# Fitting a helical minibinder to a TetR-type protein

A glutamate stands out at this site, its charge set beside a greasy patch of leucine, valine and proline. The target is an HTH tetR-type domain-containing protein from Micrococcaceae, and the binder has 66 residues. All structures and outcomes here are computed, and no affinity has been measured.

Target: MNMEHREKRRAALVAAASSDLRNGGAASSMLARVGNSVGLARSSVYEYFGSSGDLLAEVAVREFGEWAREVRAAVDSADPGWPQLHAYISRTLTMVGEGKHDIAVALEKVDFTDAQRAKFRDLHIELTKPLLQSLVFLEVPYPETHATMIQGIIDGATRQIGRGADAAQLSVIACELIMNGLSTIHVP

Starting binder: LSEEAEYYFIYIIEILAEELRRARDDGDGDDPERAKARAYALFDDFIEEHGLDPEEYEDEFEALLD

In silico complex, binder last:
Amino acid sequence: MNMEHREKRRAALVAAASSDLRNGGAASSMLARVGNSVGLARSSVYEYFGSSGDLLAEVAVREFGEWAREVRAAVDSADPGWPQLHAYISRTLTMVGEGKHDIAVALEKVDFTDAQRAKFRDLHIELTKPLLQSLVFLEVPYPETHATMIQGIIDGATRQIGRGADAAQLSVIACELIMNGLSTIHVP
Amino acid sequence: LSEEAEYYFIYIIEILAEELRRARDDGDGDDPERAKARAYALFDDFIEEHGLDPEEYEDEFEALLD
């Protein structure tokens, strides 16, 4: 058995599933479609994933992980303070505009296990850590409440981008709304 | 108390706890008393804002700060 070959096939299946979802593929019959796209019969795909739900969970882990790493990289490249907060908001919303959120919508219909849900919660925490670090650095009062409200604004912008709104424009609007609001609470 | 608000608060305290440990152990960065005082102020604000019983949360808070 070639362990490197098996891992490459598993990764190829996950990448093909991501592409299939972005092109409007339904979860039903996904294992057959995805297998065919990488040259595997449906029966061979079952050696890697016991169900389409298991494959979709792996897609979610991959996509959320990539999202978190890209946002973290953008934040780490910016100067501490307001530039890092700006980078968090901007990179998050431009990635929504690049279609990263479409997979999250496809996953809403999947009945994930408790272990899979716990993993998704951990990834959500990882995604928000740069926001929380920025608020602590800026010495924002009530930082957990502000983080919740800021994420609410980002979620609202995300929904508008999903409906066709311009991601670059909403990134500017969200940055101005959040950063101008926060700058007024530091007035002594 | 939402699960998300609780997770945000826990991580915020962990950031300050790490700053506190760094200031005590390495002599690097800010005054350890400032980081500790800020963590307690944030705990008091969190309790008041959400109408919580501080006795239900104090042990967990102090464990996070260690």

The binder's first helix lies across the target's Leu132, Val136 and that glutamate, Glu144, while its second reaches toward the target's Glu139 and Tyr142. Every swap is in the binder, and each variant is compared with the best design so far.

## 1. Positions 9 and 46

Swapping phenylalanine 9 to glutamate and phenylalanine 46 to tyrosine greatly reduces predicted binding. Phe46 rests against the target's Glu144, and Phe9 grazes it. The variant cannot be placed reliably; a new acid beside Glu144 may be repelled.

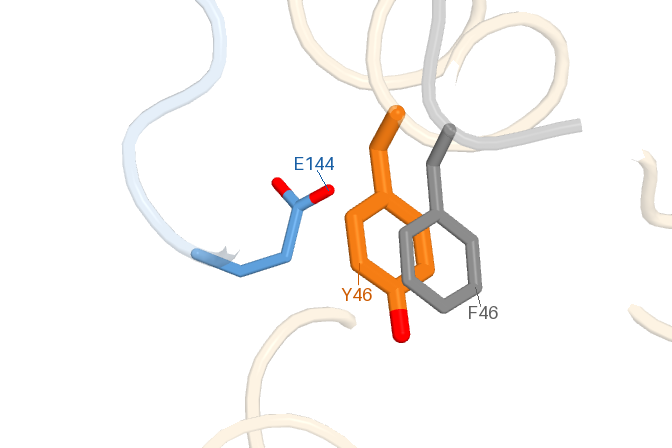
Phenylalanine 46 to tyrosine near target Glu144, overlaid on the earlier pose, with the old side chain gray, the new orange and the target blue. Here and below, any dashes link polar atoms that lie close in one sampled model; the text follows the consensus of the predictions, so the two can differ.

## 2. Positions 7 and 19

With tyrosine 7 to glutamine and glutamate 19 to phenylalanine, predicted binding is sharply reduced. Tyr7 hydrogen-bonds to the target's Arg121 and leans on Ile125, while Glu19 only brushes Val136. No dependable complex emerges to show which swap matters.

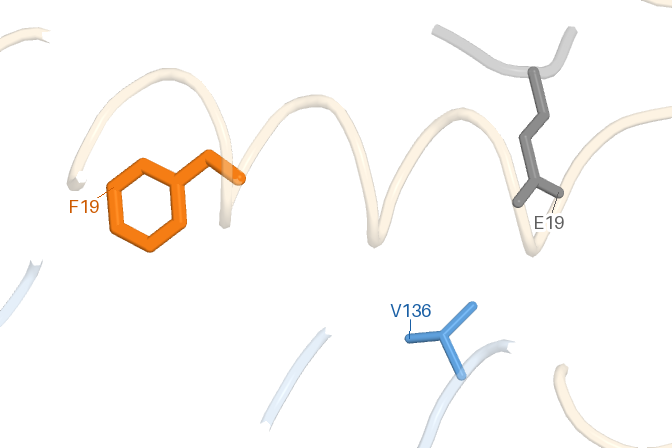
Glutamate 19 to phenylalanine near target Val136, overlaid on the earlier pose.

## 3. Positions 7 and 8

Tyrosine 7 to phenylalanine with tyrosine 8 to glutamine reduces predicted binding. Phe7 keeps the target's Ile125 but loses Arg121. Tyr8 spans the target's Thr128, Leu132, Glu144 and Ala147, whereas Gln8 reaches only Leu132, probably for want of a broad ring.

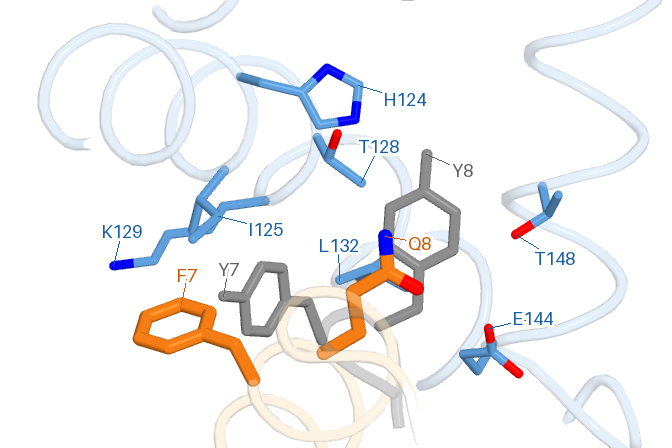
Tyrosine 7 to phenylalanine and tyrosine 8 to glutamine, with target Ile125, Thr128, Leu132 and Glu144.

## 4. Positions 34 and 45

Arginine 34 to tryptophan and aspartate 45 to asparagine leave predicted binding much reduced. Arg34 forms a salt bridge with the target's Glu139, which tryptophan cannot do, and Asp45 lies against Tyr142. The new arrangement is uncertain.

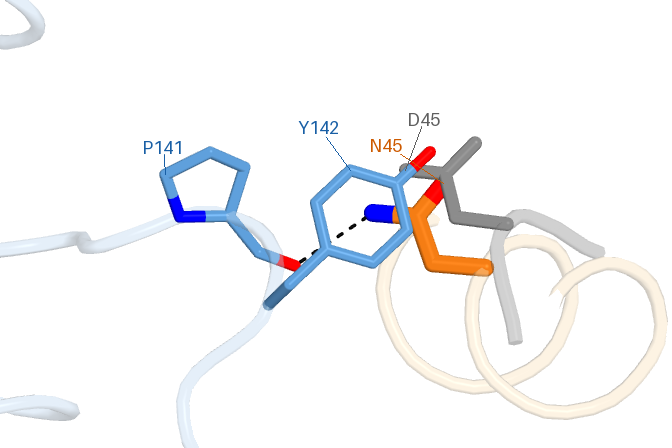
Aspartate 45 to asparagine beside target Pro141 and Tyr142.

## 5. Positions 4 and 16

After glutamate 4 to serine and leucine 16 to arginine, predicted binding is reduced. Ser4 touches the target's Ile125 but lacks glutamate's hydrogen bond to His124. Arg16 keeps leucine's contact with the target's Val136 and adds a bond to its backbone. Other bonds appear too, but the binder's Tyr8, Tyr11 and Ile12 lose Ala147, Leu132 and Pro143 respectively, which may outweigh the gains.

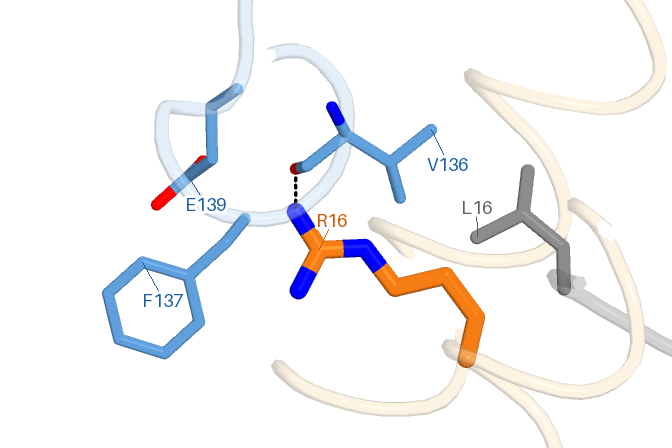
Leucine 16 to arginine near target Val136, Phe137 and Glu139.

## 6. Positions 4 and 34

Two charge reversals, glutamate 4 to arginine and arginine 34 to glutamate, reduce predicted binding steeply. No clear binding mode remains. The original residues pair with the target's His124 and Glu139, and an acid at 34 would presumably repel the latter.

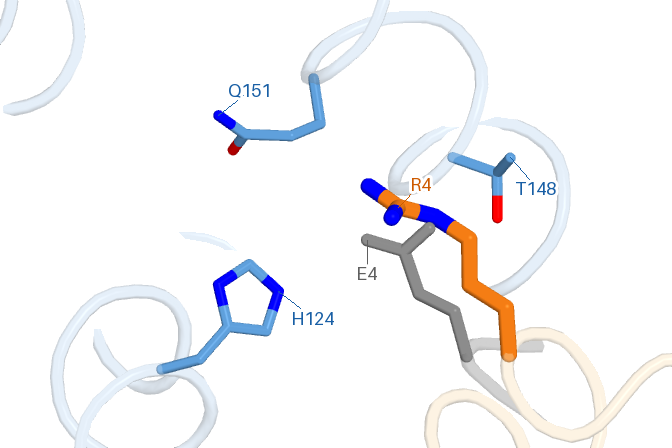
Glutamate 4 to arginine near target His124, Thr148 and Gln151, overlaid on the earlier pose.

## 7. Positions 11 and 15

Tyrosine 11 to phenylalanine plus isoleucine 15 to asparagine gives reduced predicted binding. Tyr11 covers the target's Lys129 and Leu132 and hydrogen-bonds to Gln133; Ile15 meets Leu132, Gln133 and Val136. The variant's placement is doubtful, but removing a hydroxyl and putting an amide against hydrophobic residues could both hurt.

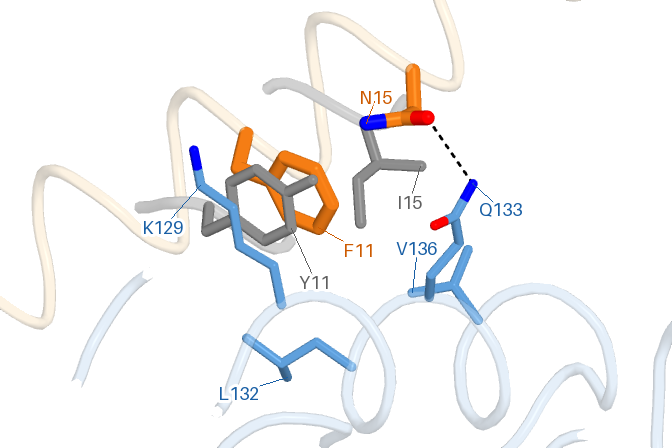
Tyrosine 11 to phenylalanine and isoleucine 15 to asparagine, with target Lys129, Leu132, Gln133 and Val136.

## 8. Positions 8 and 15

With tyrosine 8 to leucine and isoleucine 15 to leucine, predicted binding is greatly reduced. Both original residues touch the target's Leu132, and the variant finds no convincing fit. Leucine is hydrophobic too, so shape may be the issue.

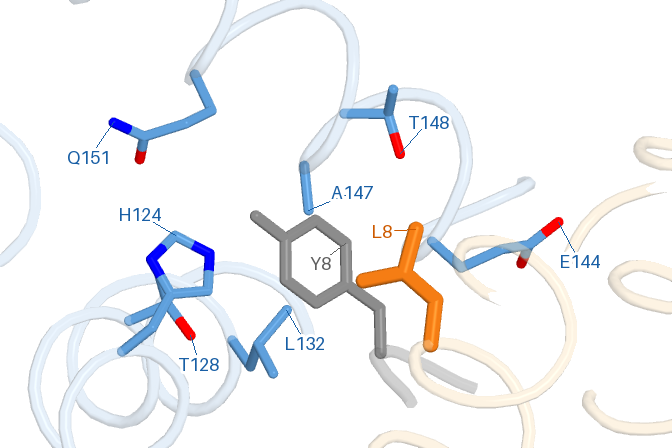
Tyrosine 8 to leucine near target Thr128, Leu132 and Glu144, overlaid on the earlier pose.

## 9. Positions 7 and 49

Tyrosine 7 to glutamine with glutamate 49 to leucine improves predicted binding. Gln7 gives up the target's Arg121 but holds Ile125. Glu49 hydrogen-bonds to the target's Thr145 but sits near the like charge of Glu144; Leu49 instead nestles against Tyr142 and Thr145. Relieved repulsion is a plausible reason, though neither swap is tested alone. Both carry forward in the best design so far.

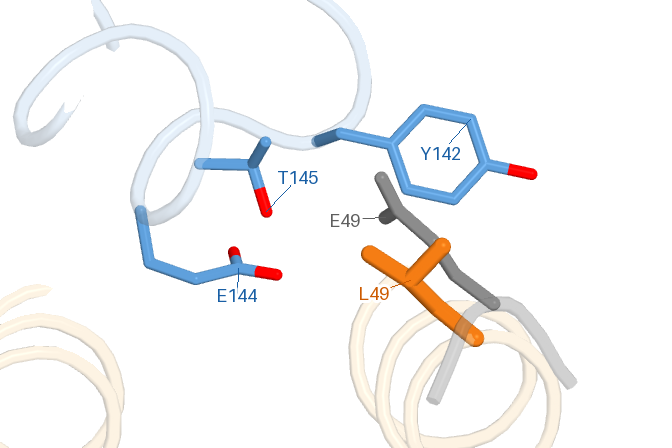
Glutamate 49 to leucine beside target Tyr142, Glu144 and Thr145.

## 10. Positions 15 and 38

Isoleucine 15 to leucine and arginine 38 to tyrosine leave predicted binding heavily reduced. Ile15 now touches the target's Gln133 and Val136, while Arg38 bonds to the Val136 backbone and lies along Glu139. The complex is unresolved, but tyrosine lacks the charge that seems to suit this spot.

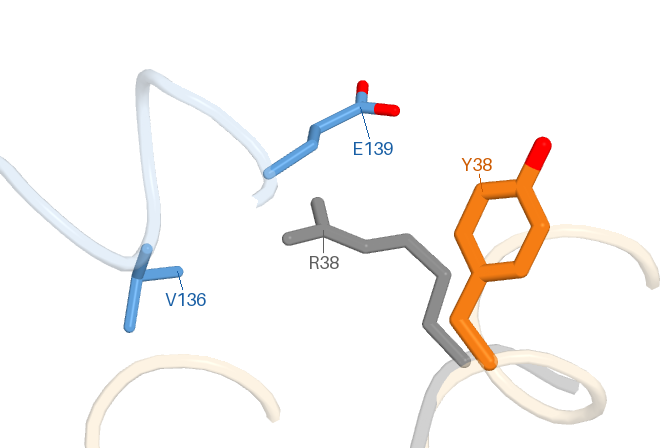
Arginine 38 to tyrosine near target Val136 and Glu139, overlaid on the earlier pose.

## 11. Positions 5 and 9

For alanine 5 to histidine with phenylalanine 9 to tyrosine, predicted binding is much reduced. Ala5 skims the target's Glu144 and Phe9 now presses against it. Neither replacement holds a lasting contact, and the binder's Tyr11 loses its packing against Gln133, suggesting a wider shift.

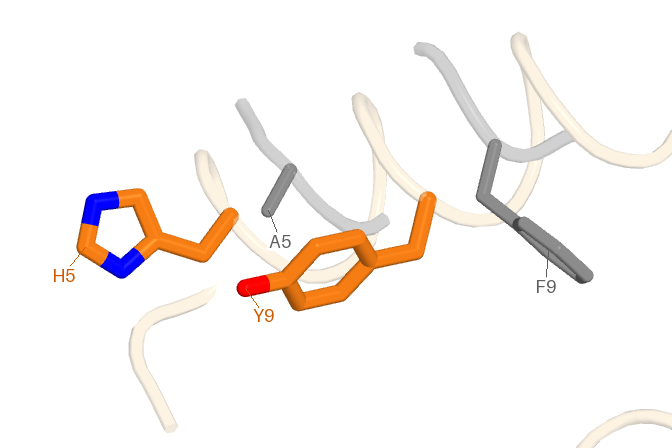
Alanine 5 to histidine and phenylalanine 9 to tyrosine, with the old binder overlaid on the new pose and no target residue close enough to draw.

## 12. Positions 15 and 46

Swapping isoleucine 15 to asparagine and phenylalanine 46 to asparagine sharply reduces predicted binding. Small amides replace the hydrophobic groups covering the target's Val136 and Glu144. Lost packing is a likely cause, though there is no trustworthy model to confirm it.

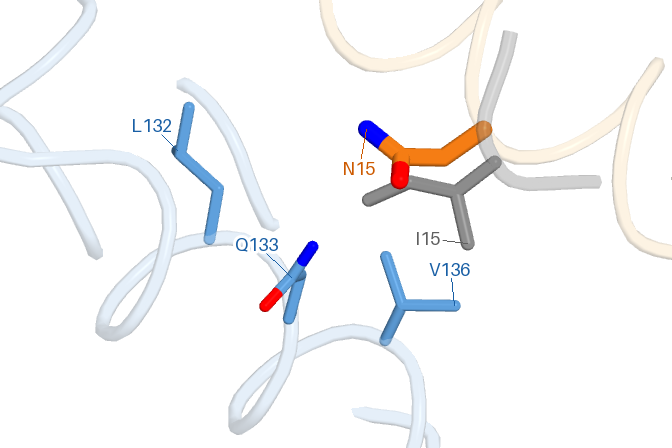
Isoleucine 15 to asparagine near target Leu132, Gln133 and Val136, overlaid on the earlier pose.

## 13. Positions 8 and 12

Tyrosine 8 to leucine with isoleucine 12 to methionine reduces predicted binding severely. Tyr8 now also bonds to the target's His124 and reaches Ile125 and Thr148. Ile12 sits among the target's Leu132, Val136, Pro143 and Glu144. Two central anchors change together, and no settled complex results.

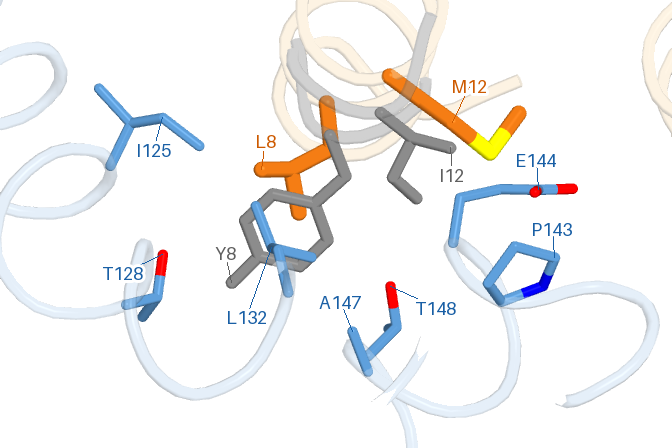
Tyrosine 8 to leucine and isoleucine 12 to methionine near target Thr128, Leu132, Pro143 and Glu144, overlaid on the earlier pose.

## 14. Positions 5 and 34

With alanine 5 to leucine and arginine 34 to lysine, predicted binding is strongly reduced. Ala5 scarcely reaches the target's Glu144, and lysine retains the charge with which Arg34 pairs with Glu139. The variant's position is unclear, and the contacts do not explain the loss.

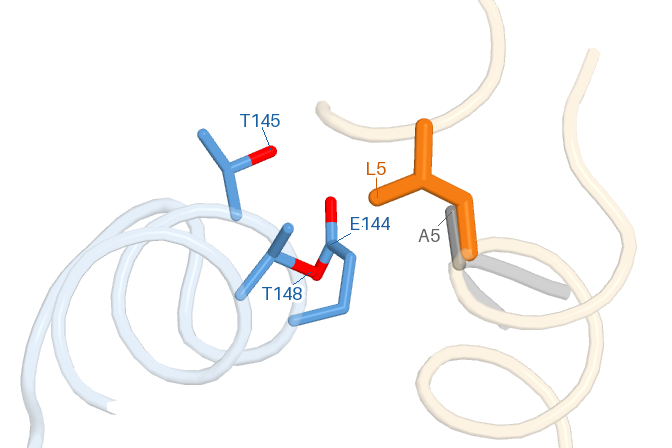
Alanine 5 to leucine near target Glu144, Thr145 and Thr148, overlaid on the earlier pose.

## 15. Positions 5 and 58

Alanine 5 to isoleucine and glutamate 58 to arginine give improved predicted binding. Ile5 fits against the target's Glu144 and Thr148, where alanine hardly reaches. Position 58, on the third helix, has no lasting target contact either way, though making the binder less negative could help. Credit cannot be divided, and both swaps join the best design so far.

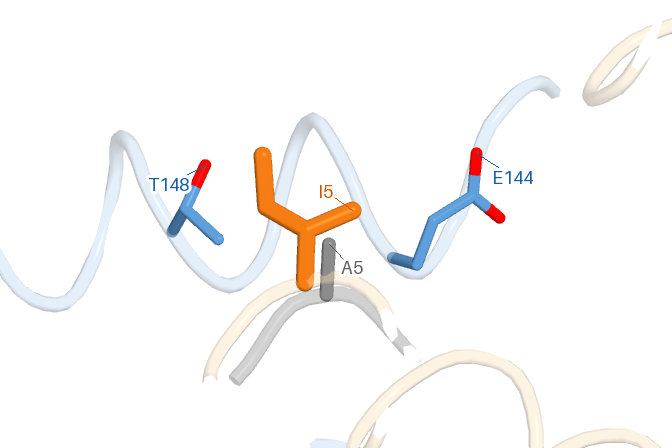
Alanine 5 to isoleucine beside target Glu144 and Thr148.

## 16. Positions 15 and 38

On this background, isoleucine 15 to leucine with arginine 38 to tyrosine greatly reduces predicted binding, as in variant 10. Arg38 now bonds to the backbone of both Val136 and Val140 in the target, a job tyrosine's single hydroxyl is unlikely to manage. The variant has no reliable docking position.

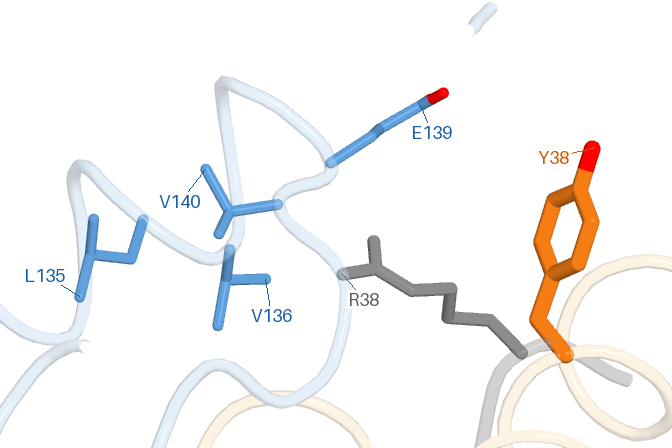
Arginine 38 to tyrosine near target Val136, Glu139 and Val140, overlaid on the earlier pose.

## 17. Positions 8 and 15

Tyrosine 8 to leucine and isoleucine 15 to leucine, the pair from variant 8, reduce predicted binding. This time the contacts can be read. Leu8 keeps the target's Ile125, Thr128 and Leu132 but loses His124, Glu144, Ala147 and Thr148; Leu15 keeps Val136 but loses Gln133. The binder's Tyr11 also drops its bond to Gln133. Leucine seems to cover too little at either position.

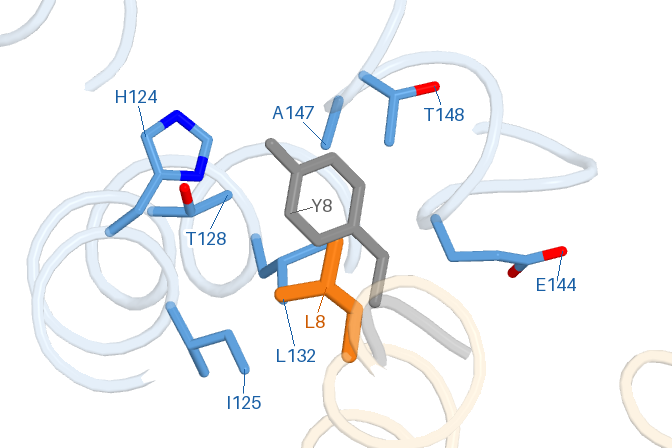
Tyrosine 8 to leucine among target His124, Ile125, Thr128, Leu132 and Glu144.

## 18. Positions 8 and 38

Combining tyrosine 8 to leucine with arginine 38 to tyrosine leaves predicted binding steeply reduced. No credible placement is found, perhaps because the ring bonded to the target's His124 and the arginine gripping its backbone are removed together.

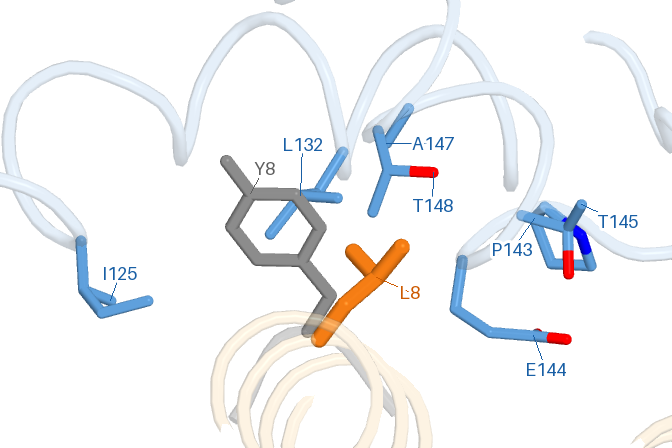
Tyrosine 8 to leucine near target Leu132, Glu144 and Thr148, overlaid on the earlier pose.

## What this target wants

The best design overall is variant 15, with Ile5, Gln7, Leu49 and Arg58. Its predicted binding is greatly improved over the start, and its interface is modelled with confidence.

Final binder: LSEEIEQYFIYIIEILAEELRRARDDGDGDDPERAKARAYALFDDFIELHGLDPEEYRDEFEALLD

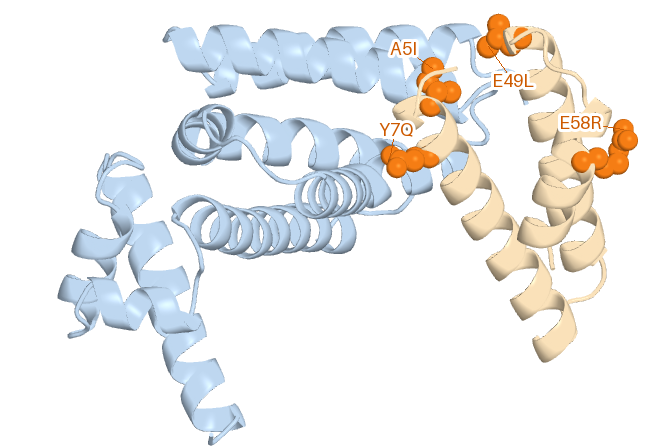
The final complex, with the target pale blue, the binder pale orange and the changed side chains as orange spheres.

Because swaps come in pairs, single-position preferences are inferences. The predictions favor a first helix carrying a broad, hydrogen-bonding tyrosine at 8, another at 11 for the target's Gln133, and isoleucines at 12 and 15 over the Leu132 and Val136 patch. At its edge, the binder's Glu3 and Glu4 meet the target's Arg121 and His124, and position 7 can do without a ring.

Around the target's Glu144, they favor nonpolar side chains: Ile5, Phe9 and Phe46, with Leu49 against the target's Tyr142. On the second helix they favor Arg38 for the target's backbone at Val136 and Val140. Every variant replacing Arg34 also fares badly, although its salt bridge is absent from the final model.

The predictions argue against adding acids near the target's Glu139 or Glu144, shrinking the binder's Tyr8, or trading its Ile15 for asparagine or even leucine.